Nanobody variants against a DUF4384 domain-containing protein

The target was a DUF4384 domain-containing protein from Planktothrix agardhii.

Target sequence: MILITVTQNIFTRFNFKTLNSMTHPQLWNELKTKTTAKNKMGVVLAGNVGHLGMRHKTPNLYLDTVPINSDIWLKINLEQPGHLILLEREPSGVMCCICPSEYAPQFQVKPGETTLPQYPPSPYPVFTATEEGQEQMLAVITPDKPSLHWLEKSQQEALELDHQHLYELLTYVEGRSDSQVFYTEYQVVDVLKTV

Starting nanobody, numbered sequentially along the chain: QVQLVESGGGVVQPGRSLRLSCAASGFTINEHLMGWYRQAPGKQRELVASIYEPAGLTYYADSVKGRFTISRDNSKNTMYLQMNSLKPEDTAVYYCAKFELTLRGDVVLVWGQGTQVTVSS

Folding the sequences together gives this model.
């Protein structure tokens, strides 16, 4: 009797998804629920971070906050090789594919730490954080090359993701048991406006 | 006001050298991704070289590797492009630029007005 209200709340929030009927933000949030590991990716300030040939630190140095106009690297850590699809959701809610993209064209990645942008071959060694607010990132890693038709276009440009892209990706992830999903977020803050 | 001013262009014979200068005002070049673009007649602008001082990184397009060298003099707030072994296909208007890569893509924030380089016999 006491649990009836809790049970009704669970049933009224059914995860019976008709993915095609979900909104763009709902598809993002559903993909986020598939997170399989923590602390596998994050952002650091760009620059020389090591001495005497020690170039990298463990992932637990990731930042929760970066100043606006900071230059950053994104770090992603894989224990096994895979195909990386990296998505970003900016504070406005716009979503983009940042790997594969023209500045991260190689999405078949080796174990260990991968840094974005992929310099080389990208002519850009860093990202600059230019939009104040919360940045969110989702990585989908699969052993086999994903059969998603939009990946080829994404290798040529920074593809803005629509409902159909997210629907297809989430359907692909749900149709298999071997995907890994990583999530990270950080805040871009204007130090002159800090509250 | 933020401004970039190129100089050092001219007409030279193949195999000769030129040094382009880009003087910056209104910001300091050593904190930013800076570079040289070029545009040949009828073609799109292309990135030729860039320098990112905070990480000590430079980039060169394949067509200029080994021939061109990007550098800067922070005391003069000036970037340079040393162009050696010039070829007729290097003929273009050369622009210096301040630019960046956001998560949405690249953006050129400031263009110079350009300097003409002509390589002909």
């Amino acid at each position: 009797m006491i649990l009836i209200t809790v049970t009704q709340n669970i049933f009224t929030r059914f995860n019976f998804k008709t993915l095609n009927s979900m909104t763009h933000p709902q598809l993002w949030n559903e993909l986020k629920t598939k997170t399989t590991a923590k602390n596998k990716m994050g952002v650091v300030l760009a620059g020389n971070v090591g001495h005497l040939g020690m170039r990298h630190k463990t992932p637990n140095l990731y930042l929760d906050t970066v100043p606006i106009n900071s230059d950053i690297w994104l770090k992603i850590n894989l224990e096994q090789p895979g195909h990386l699809i990296l998505l970003e959701r900016e504070p406005s809610g716009v979503m983009c594919c940042i790997c594969p993209s023209e500045y991260a064209p190689q999405f078949q990645v080796k174990p260990g730490e991968t840094t974005l942008p992929q310099y080389p071959p990208s002519p850009y060694p860093v990202f600059t954080a230019t939009e104040e607010g919360q940045e969110q990132m989702l990585a989908v890693i699969t052993p086999d090359k994903p059969s998603l038709h939009w990946l080829e276009k994404s290798q040529q440009e920074a593809l803005e993701l629509d409902h159909q892209h997210l629907y297809e990706l989430l359907t692909y992830v749900e149709g298999r048991s071997d995907s890994q999903v990583f999530y990270t977020e950080y805040q871009v803050v204007d130090v002159l406006k800090t509250v | 006001q933020v401004q970039l001013v190129e100089s050092g262009g001219g007409v030279v014979q193949p195999g000769r050298s030129l040094r382009l200068s880009c003087a910056a005002s209104g910001f300091t070049i050593n904190e930013h991704l800076m570079g040289w673009y070029r545009q040949a007649p009828g073609k799109q602008r292309e990135l030729v070289a860039s320098i990112y001082e905070p990480a000590g990184l430079t980039y060169y397009a394949d067509s200029v590797k080994g021939r061109f060298t990007i550098s800067r003099d922070n005391s003069k707030n000036t970037m340079y492009l040393q162009m050696n072994s010039l070829k007729p296909e290097d003929t273009a208007v050369y622009y210096c630029a301040k630019f960046e890569l956001t998560l949405r893509g690249d953006v050129v924030l400031v263009w110079g007005q350009g300097t003409q380089v002509t390589v002909s016999s």

All structures and binding effects here are model predictions, and experiments might show otherwise.

The first variant carried E100Q in CDR3, where the glutamate rested against target T128. The predicted affinity conferred by E100Q exceeded that of the starting design, and the variant became the template for further mutations. Glutamine kept the same contact, so the benefit may have come from removing a negative charge while preserving shape and polarity.

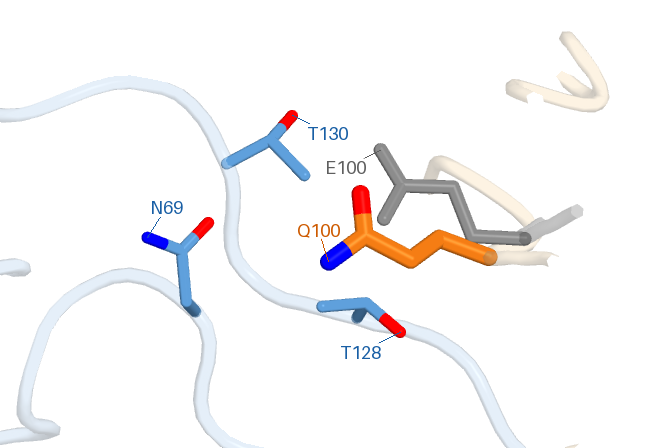
E100Q near target N69, T128 and T130, with the old side chain gray, the new one orange and target residues blue. The close-ups each come from a single predicted structure, whose polar contacts are dashed; some don't hold up in repeat predictions, and the text doesn't count them.

L101Y changed a CDR3 leucine that sat among target Y103, P117, Y124 and F127 and shared a backbone hydrogen bond with T128. Our model estimated that the mutation greatly diminished binding. No reliable bound arrangement emerged, so the new contacts were unknown, though tyrosine may have been too large for this site.

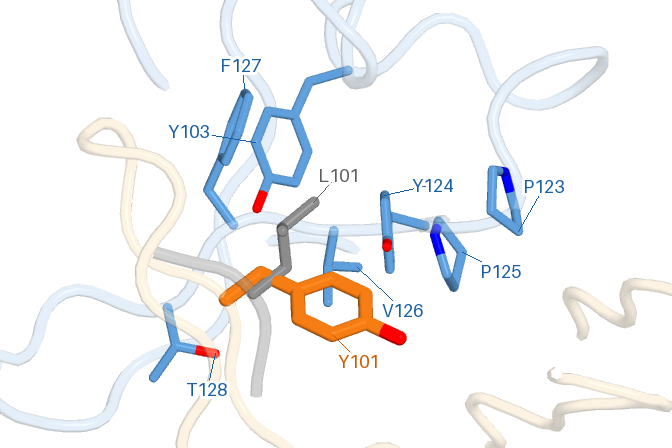
L101Y with target Y103 and the stretch from P123 to T128.

T58V altered a CDR2 residue whose backbone hydrogen-bonded to target Y119. As a result, predicted affinity was neither appreciably gained nor lost, and the template kept threonine. Valine made the same bond, which suggested that the side-chain hydroxyl mattered little.

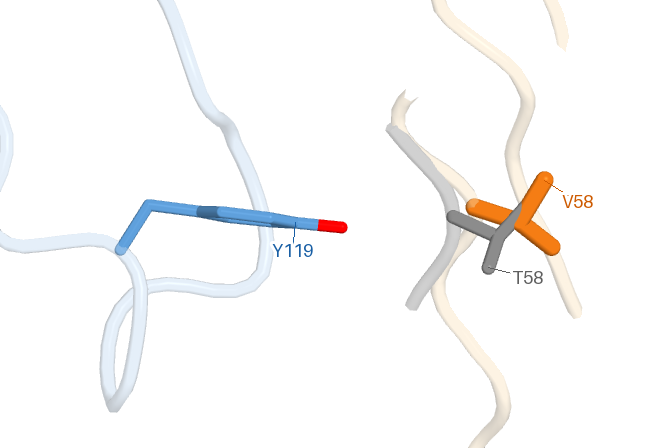
T58V beside target Y119.

Y59N replaced the neighboring CDR2 tyrosine, which lay against target Y119 and P123 and made a backbone hydrogen bond to Y119. What it produced was far weaker predicted binding. The binder could not be placed with confidence; one possible reason was that a short amide could not cover those target rings as tyrosine had.

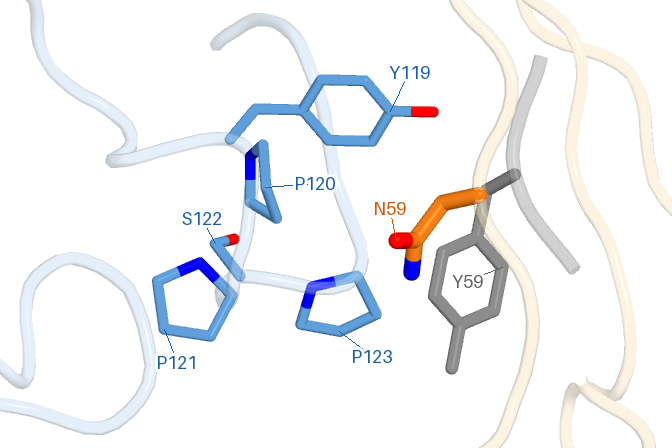
Y59N alongside target Y119 through P123.

Y52R, also in CDR2, replaced a ring that hydrogen-bonded to target D71 and pressed against D71, P125 and V126. The binder with Y52R was predicted to be a much weaker hit than the template. Arginine formed a salt bridge with target D71, touched Y124 and hydrogen-bonded to T128. Meanwhile, binder L33 lost target P125, and binder L57 and T58 lost target Y119. The charge pair apparently could not make up for the disturbed packing.

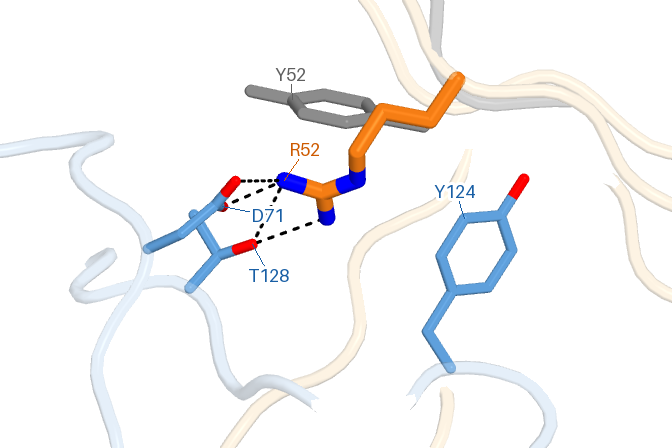
Y52R with target D71, Y124 and T128, the old binder superimposed on the new pose.

L101A shortened the CDR3 leucine that contacted target Y103, P117, Y124 and F127. So modified, the binder was expected to bind less readily. Alanine kept the backbone bond to target T128 but packed only against Y124, and binder L47 lost target P123. Binder T102, R104 and G105 gained polar contacts, which seemingly did not replace leucine's hydrophobic bulk.

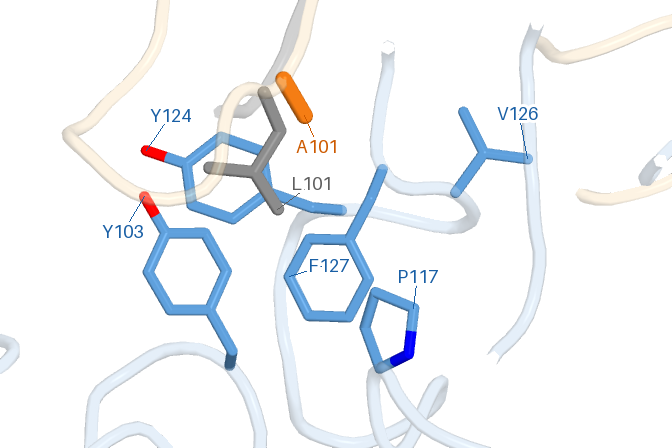
L101A among target Y103, P117, Y124, V126 and F127.

V108L lengthened a CDR3 residue that had no persistent contact with the target. The computed affinity it conferred surpassed the template's, and the mutation was carried forward. Leucine only grazed target T130, while binder Y52 gained contact with target A46. These small changes did not clearly explain the gain, which may have reflected how the loop settled.

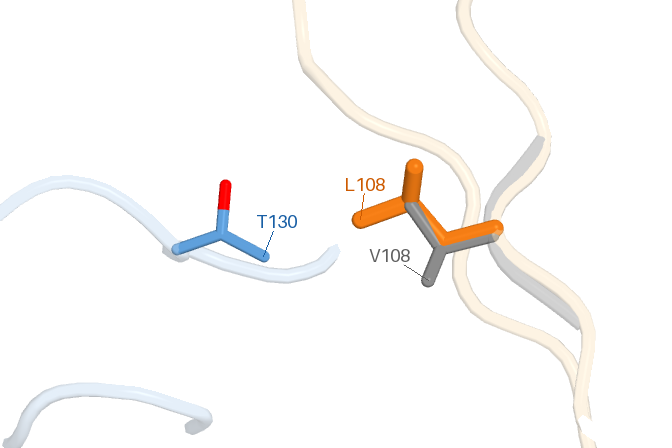
V108L near target T130.

L103Y exchanged a CDR3 leucine nestled among target L74, E88, I98, F127 and M137. The model estimated that this diminished binding. Tyrosine lost target L74, reached E135 and hydrogen-bonded to Y186 and, through the backbone, to Y103. Binder R104 also gained packing against target E90 and V94. The added contacts may have been outweighed by the cost of fitting a larger, more polar group into a mostly hydrophobic site.

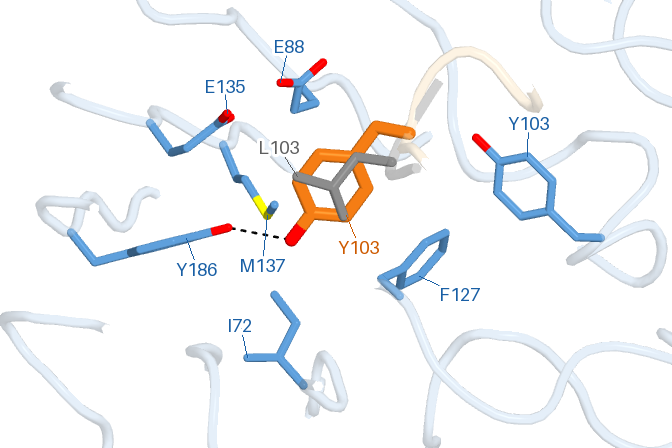
L103Y among target residues including E88, F127, E135, M137 and Y186.

Q100I replaced the CDR3 glutamine lying against target T128. As a result, affinity was lost in the prediction. Isoleucine still touched target T128, but binder Y52 lost target A46. A branched, nonpolar side chain may have suited this polar patch less well than an amide.

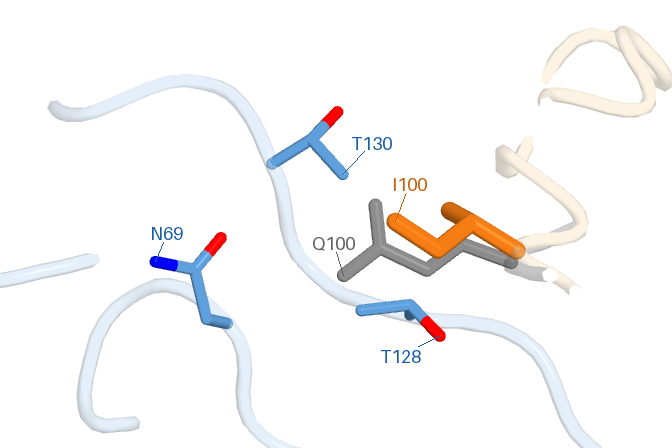
Q100I beside target N69, T128 and T130.

L103H put histidine in place of the leucine contacting target L74, E88, I98, F127 and M137. What this produced in the model was much weaker binding. Histidine hydrogen-bonded to target E88 and kept most of the packing but, like tyrosine, lost L74. Binder L47 also lost target Y124. Burying a polar ring probably cost more than the hydrogen bond returned.

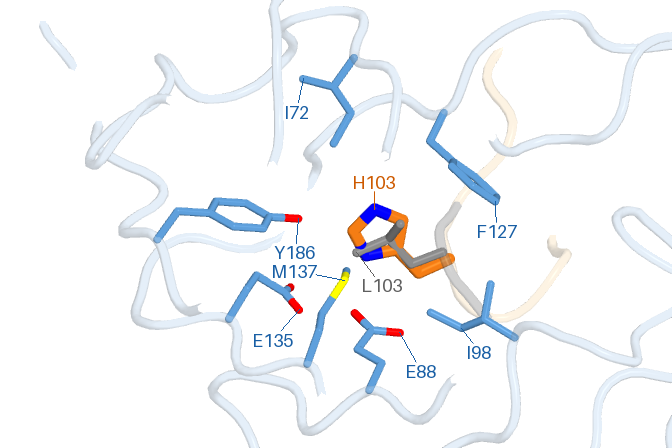
L103H among target residues including E88, I98, F127 and M137.

L101N substituted an amide of similar size for the leucine between target Y103, P117, Y124 and F127. This binder was a far weaker predicted hit than the template. Asparagine kept the backbone bond to target T128 and added a bond to the backbone of V126, while binder Q100 bonded to target N69. Contact with target P117 and F127 disappeared, as it had with alanine. Together, the variants at this position pointed to a need for both leucine's size and its nonpolar character.

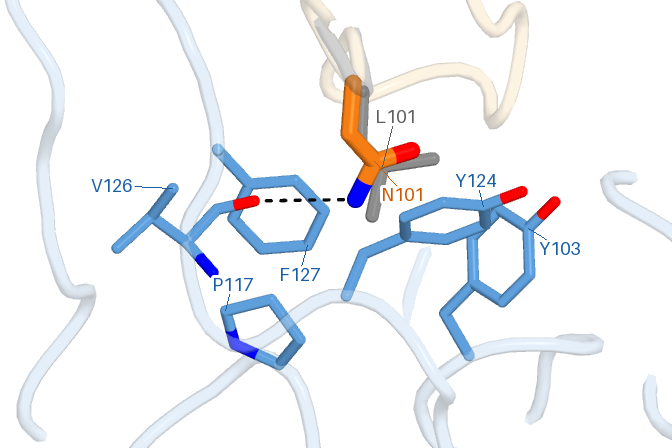
L101N with target Y103, P117, Y124, V126 and F127.

G105W added a large ring to a CDR3 glycine that only brushed target Y103. The binder was then predicted to engage the target less readily. Tryptophan lay against target I98, S101 and Y103 and hydrogen-bonded to S101, but binder L33, Y52 and L103 lost target Y124, A46 and L74, respectively. The new bulk probably shifted established contacts, and the loop may also have needed glycine's flexibility.

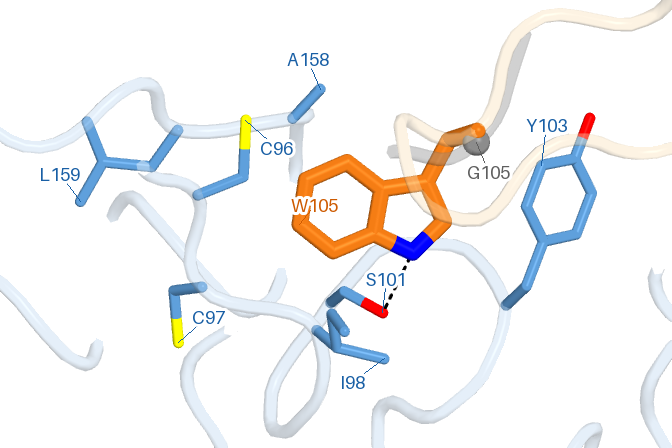
G105W near target residues including I98, S101 and Y103.

Y52K replaced the CDR2 tyrosine, which by then touched target A46, D71, P125 and V126 and hydrogen-bonded to D71. The modelled affinity conferred by Y52K trailed far behind the template's. Lysine formed a salt bridge with target D71 and kept V126 but lost A46 and P125, and binder A55 parted from target W73. As with arginine, a complementary charge seemed a poor substitute for the ring's broad surface.

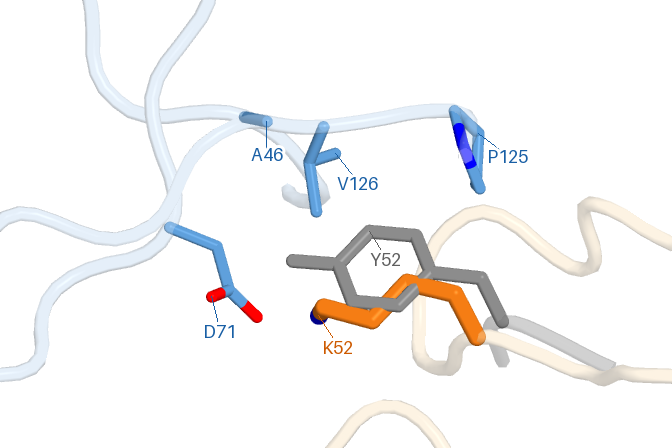
Y52K with target A46, D71, P125 and V126.

F99I changed a CDR3 phenylalanine that leaned on target Y124. Our model estimated that it boosted binding greatly, and it joined the template. Isoleucine still contacted target Y124, while binder Q100 gained a hydrogen bond to target N69 and binder L103 lost target I98. The smaller side chain may have let CDR3 seat more comfortably, although the contacts alone did not account for so large a gain.

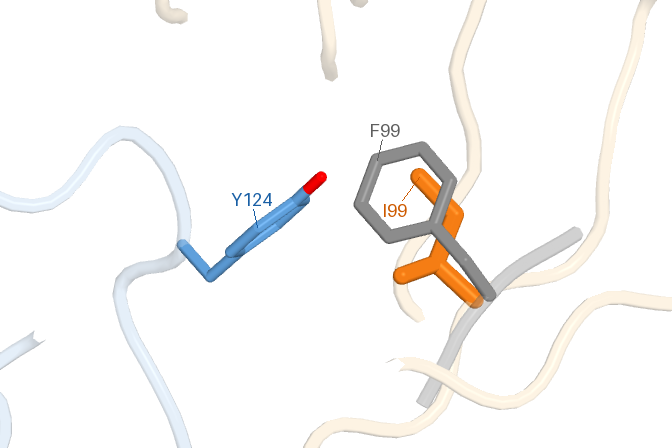
F99I beside target Y124.

Q100Y replaced the glutamine that now hydrogen-bonded to target N69 and touched T128 and T130. As a result, predicted affinity fell. Tyrosine retained both threonine contacts but lacked the bond to target N69. Since glutamine had also been favored over glutamate and isoleucine, a neutral amide appeared to suit this patch best.

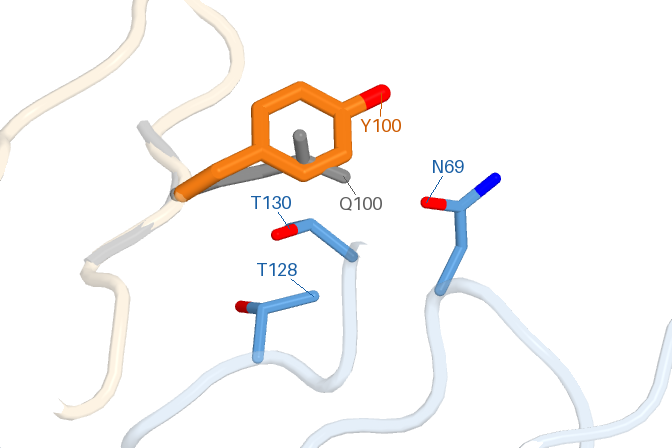
Q100Y near target N69, T128 and T130.

E31R reversed the charge of a CDR1 residue in marginal contact with target D71. What it produced was essentially unaltered predicted binding, and it was not kept. Arginine likewise only skimmed target D71, so the position was probably too peripheral for its charge to matter.

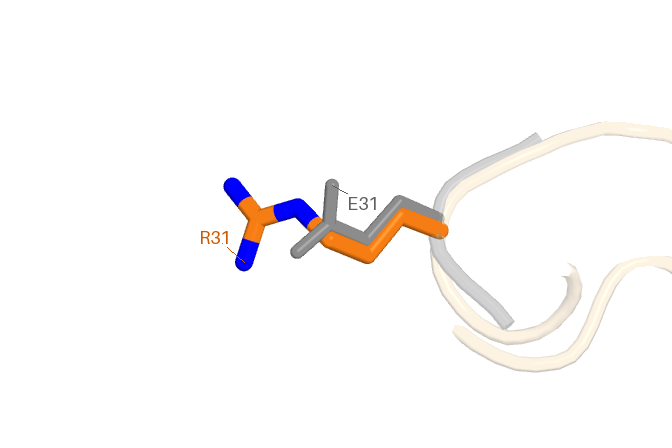
E31R, with no target residue near enough to be drawn.

Y59E placed an acid where the CDR2 tyrosine covered target Y119 and P123. The resulting binder was predicted to be a weaker hit than the template. Glutamate hydrogen-bonded to target Y119 but gave up the ring's packing. Binder L47 lost target P123, although binder L103 regained target I98. Taken with Y59N, this suggested that aromatic surface mattered more here than a polar bond.

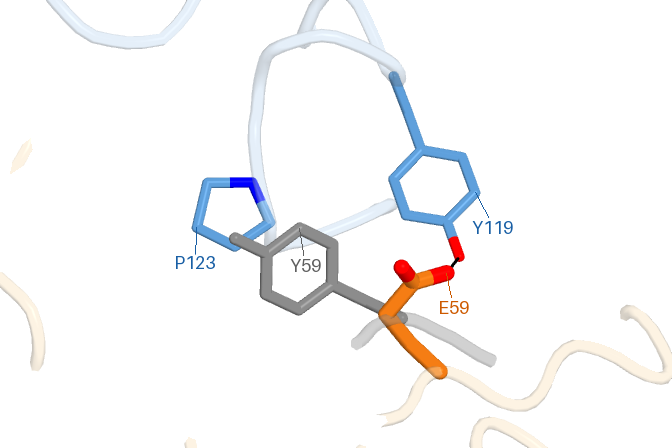
Y59E beside target Y119 and P123.

The best design overall was F99I+E100Q+V108L, which had a confidently modelled interface and was predicted to bind far better than the starting nanobody.

Final sequence: QVQLVESGGGVVQPGRSLRLSCAASGFTINEHLMGWYRQAPGKQRELVASIYEPAGLTYYADSVKGRFTISRDNSKNTMYLQMNSLKPEDTAVYYCAKIQLTLRGDVLLVWGQGTQVTVSS

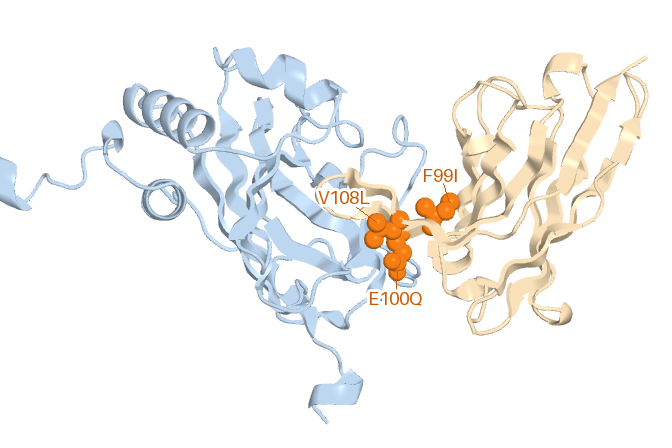
The final complex, with the target pale blue, the binder pale orange and the side chains of F99I+E100Q+V108L as orange spheres.

The predictions favored a binder that covered the target loop from Y119 to V126 with aromatic and aliphatic side chains. In CDR2, that meant tyrosine at 52, combining packing with a hydrogen bond to target D71, and tyrosine at 59, against target Y119 and P123. In CDR3, it meant isoleucine over phenylalanine at 99, a neutral amide at 100 facing target N69, and leucines at 101 and 103 around target F127. Leucine at 108 helped, perhaps indirectly. Binder L33, L47 and L57 also lined the target loop, and binder R104 paired with target E90, but none of these was varied.

The predictions disfavored long basic residues at binder position 52, small polar or acidic ones at 59, and glutamate, isoleucine or tyrosine at 100. They also went against smaller, larger or polar replacements at 101, polar rings at 103 and tryptophan at 105. Positions 31 and 58 each tolerated the one mutation tried. Across the series, a new hydrogen bond or salt bridge did not improve predicted binding when it came at the expense of a well-fitted leucine or tyrosine.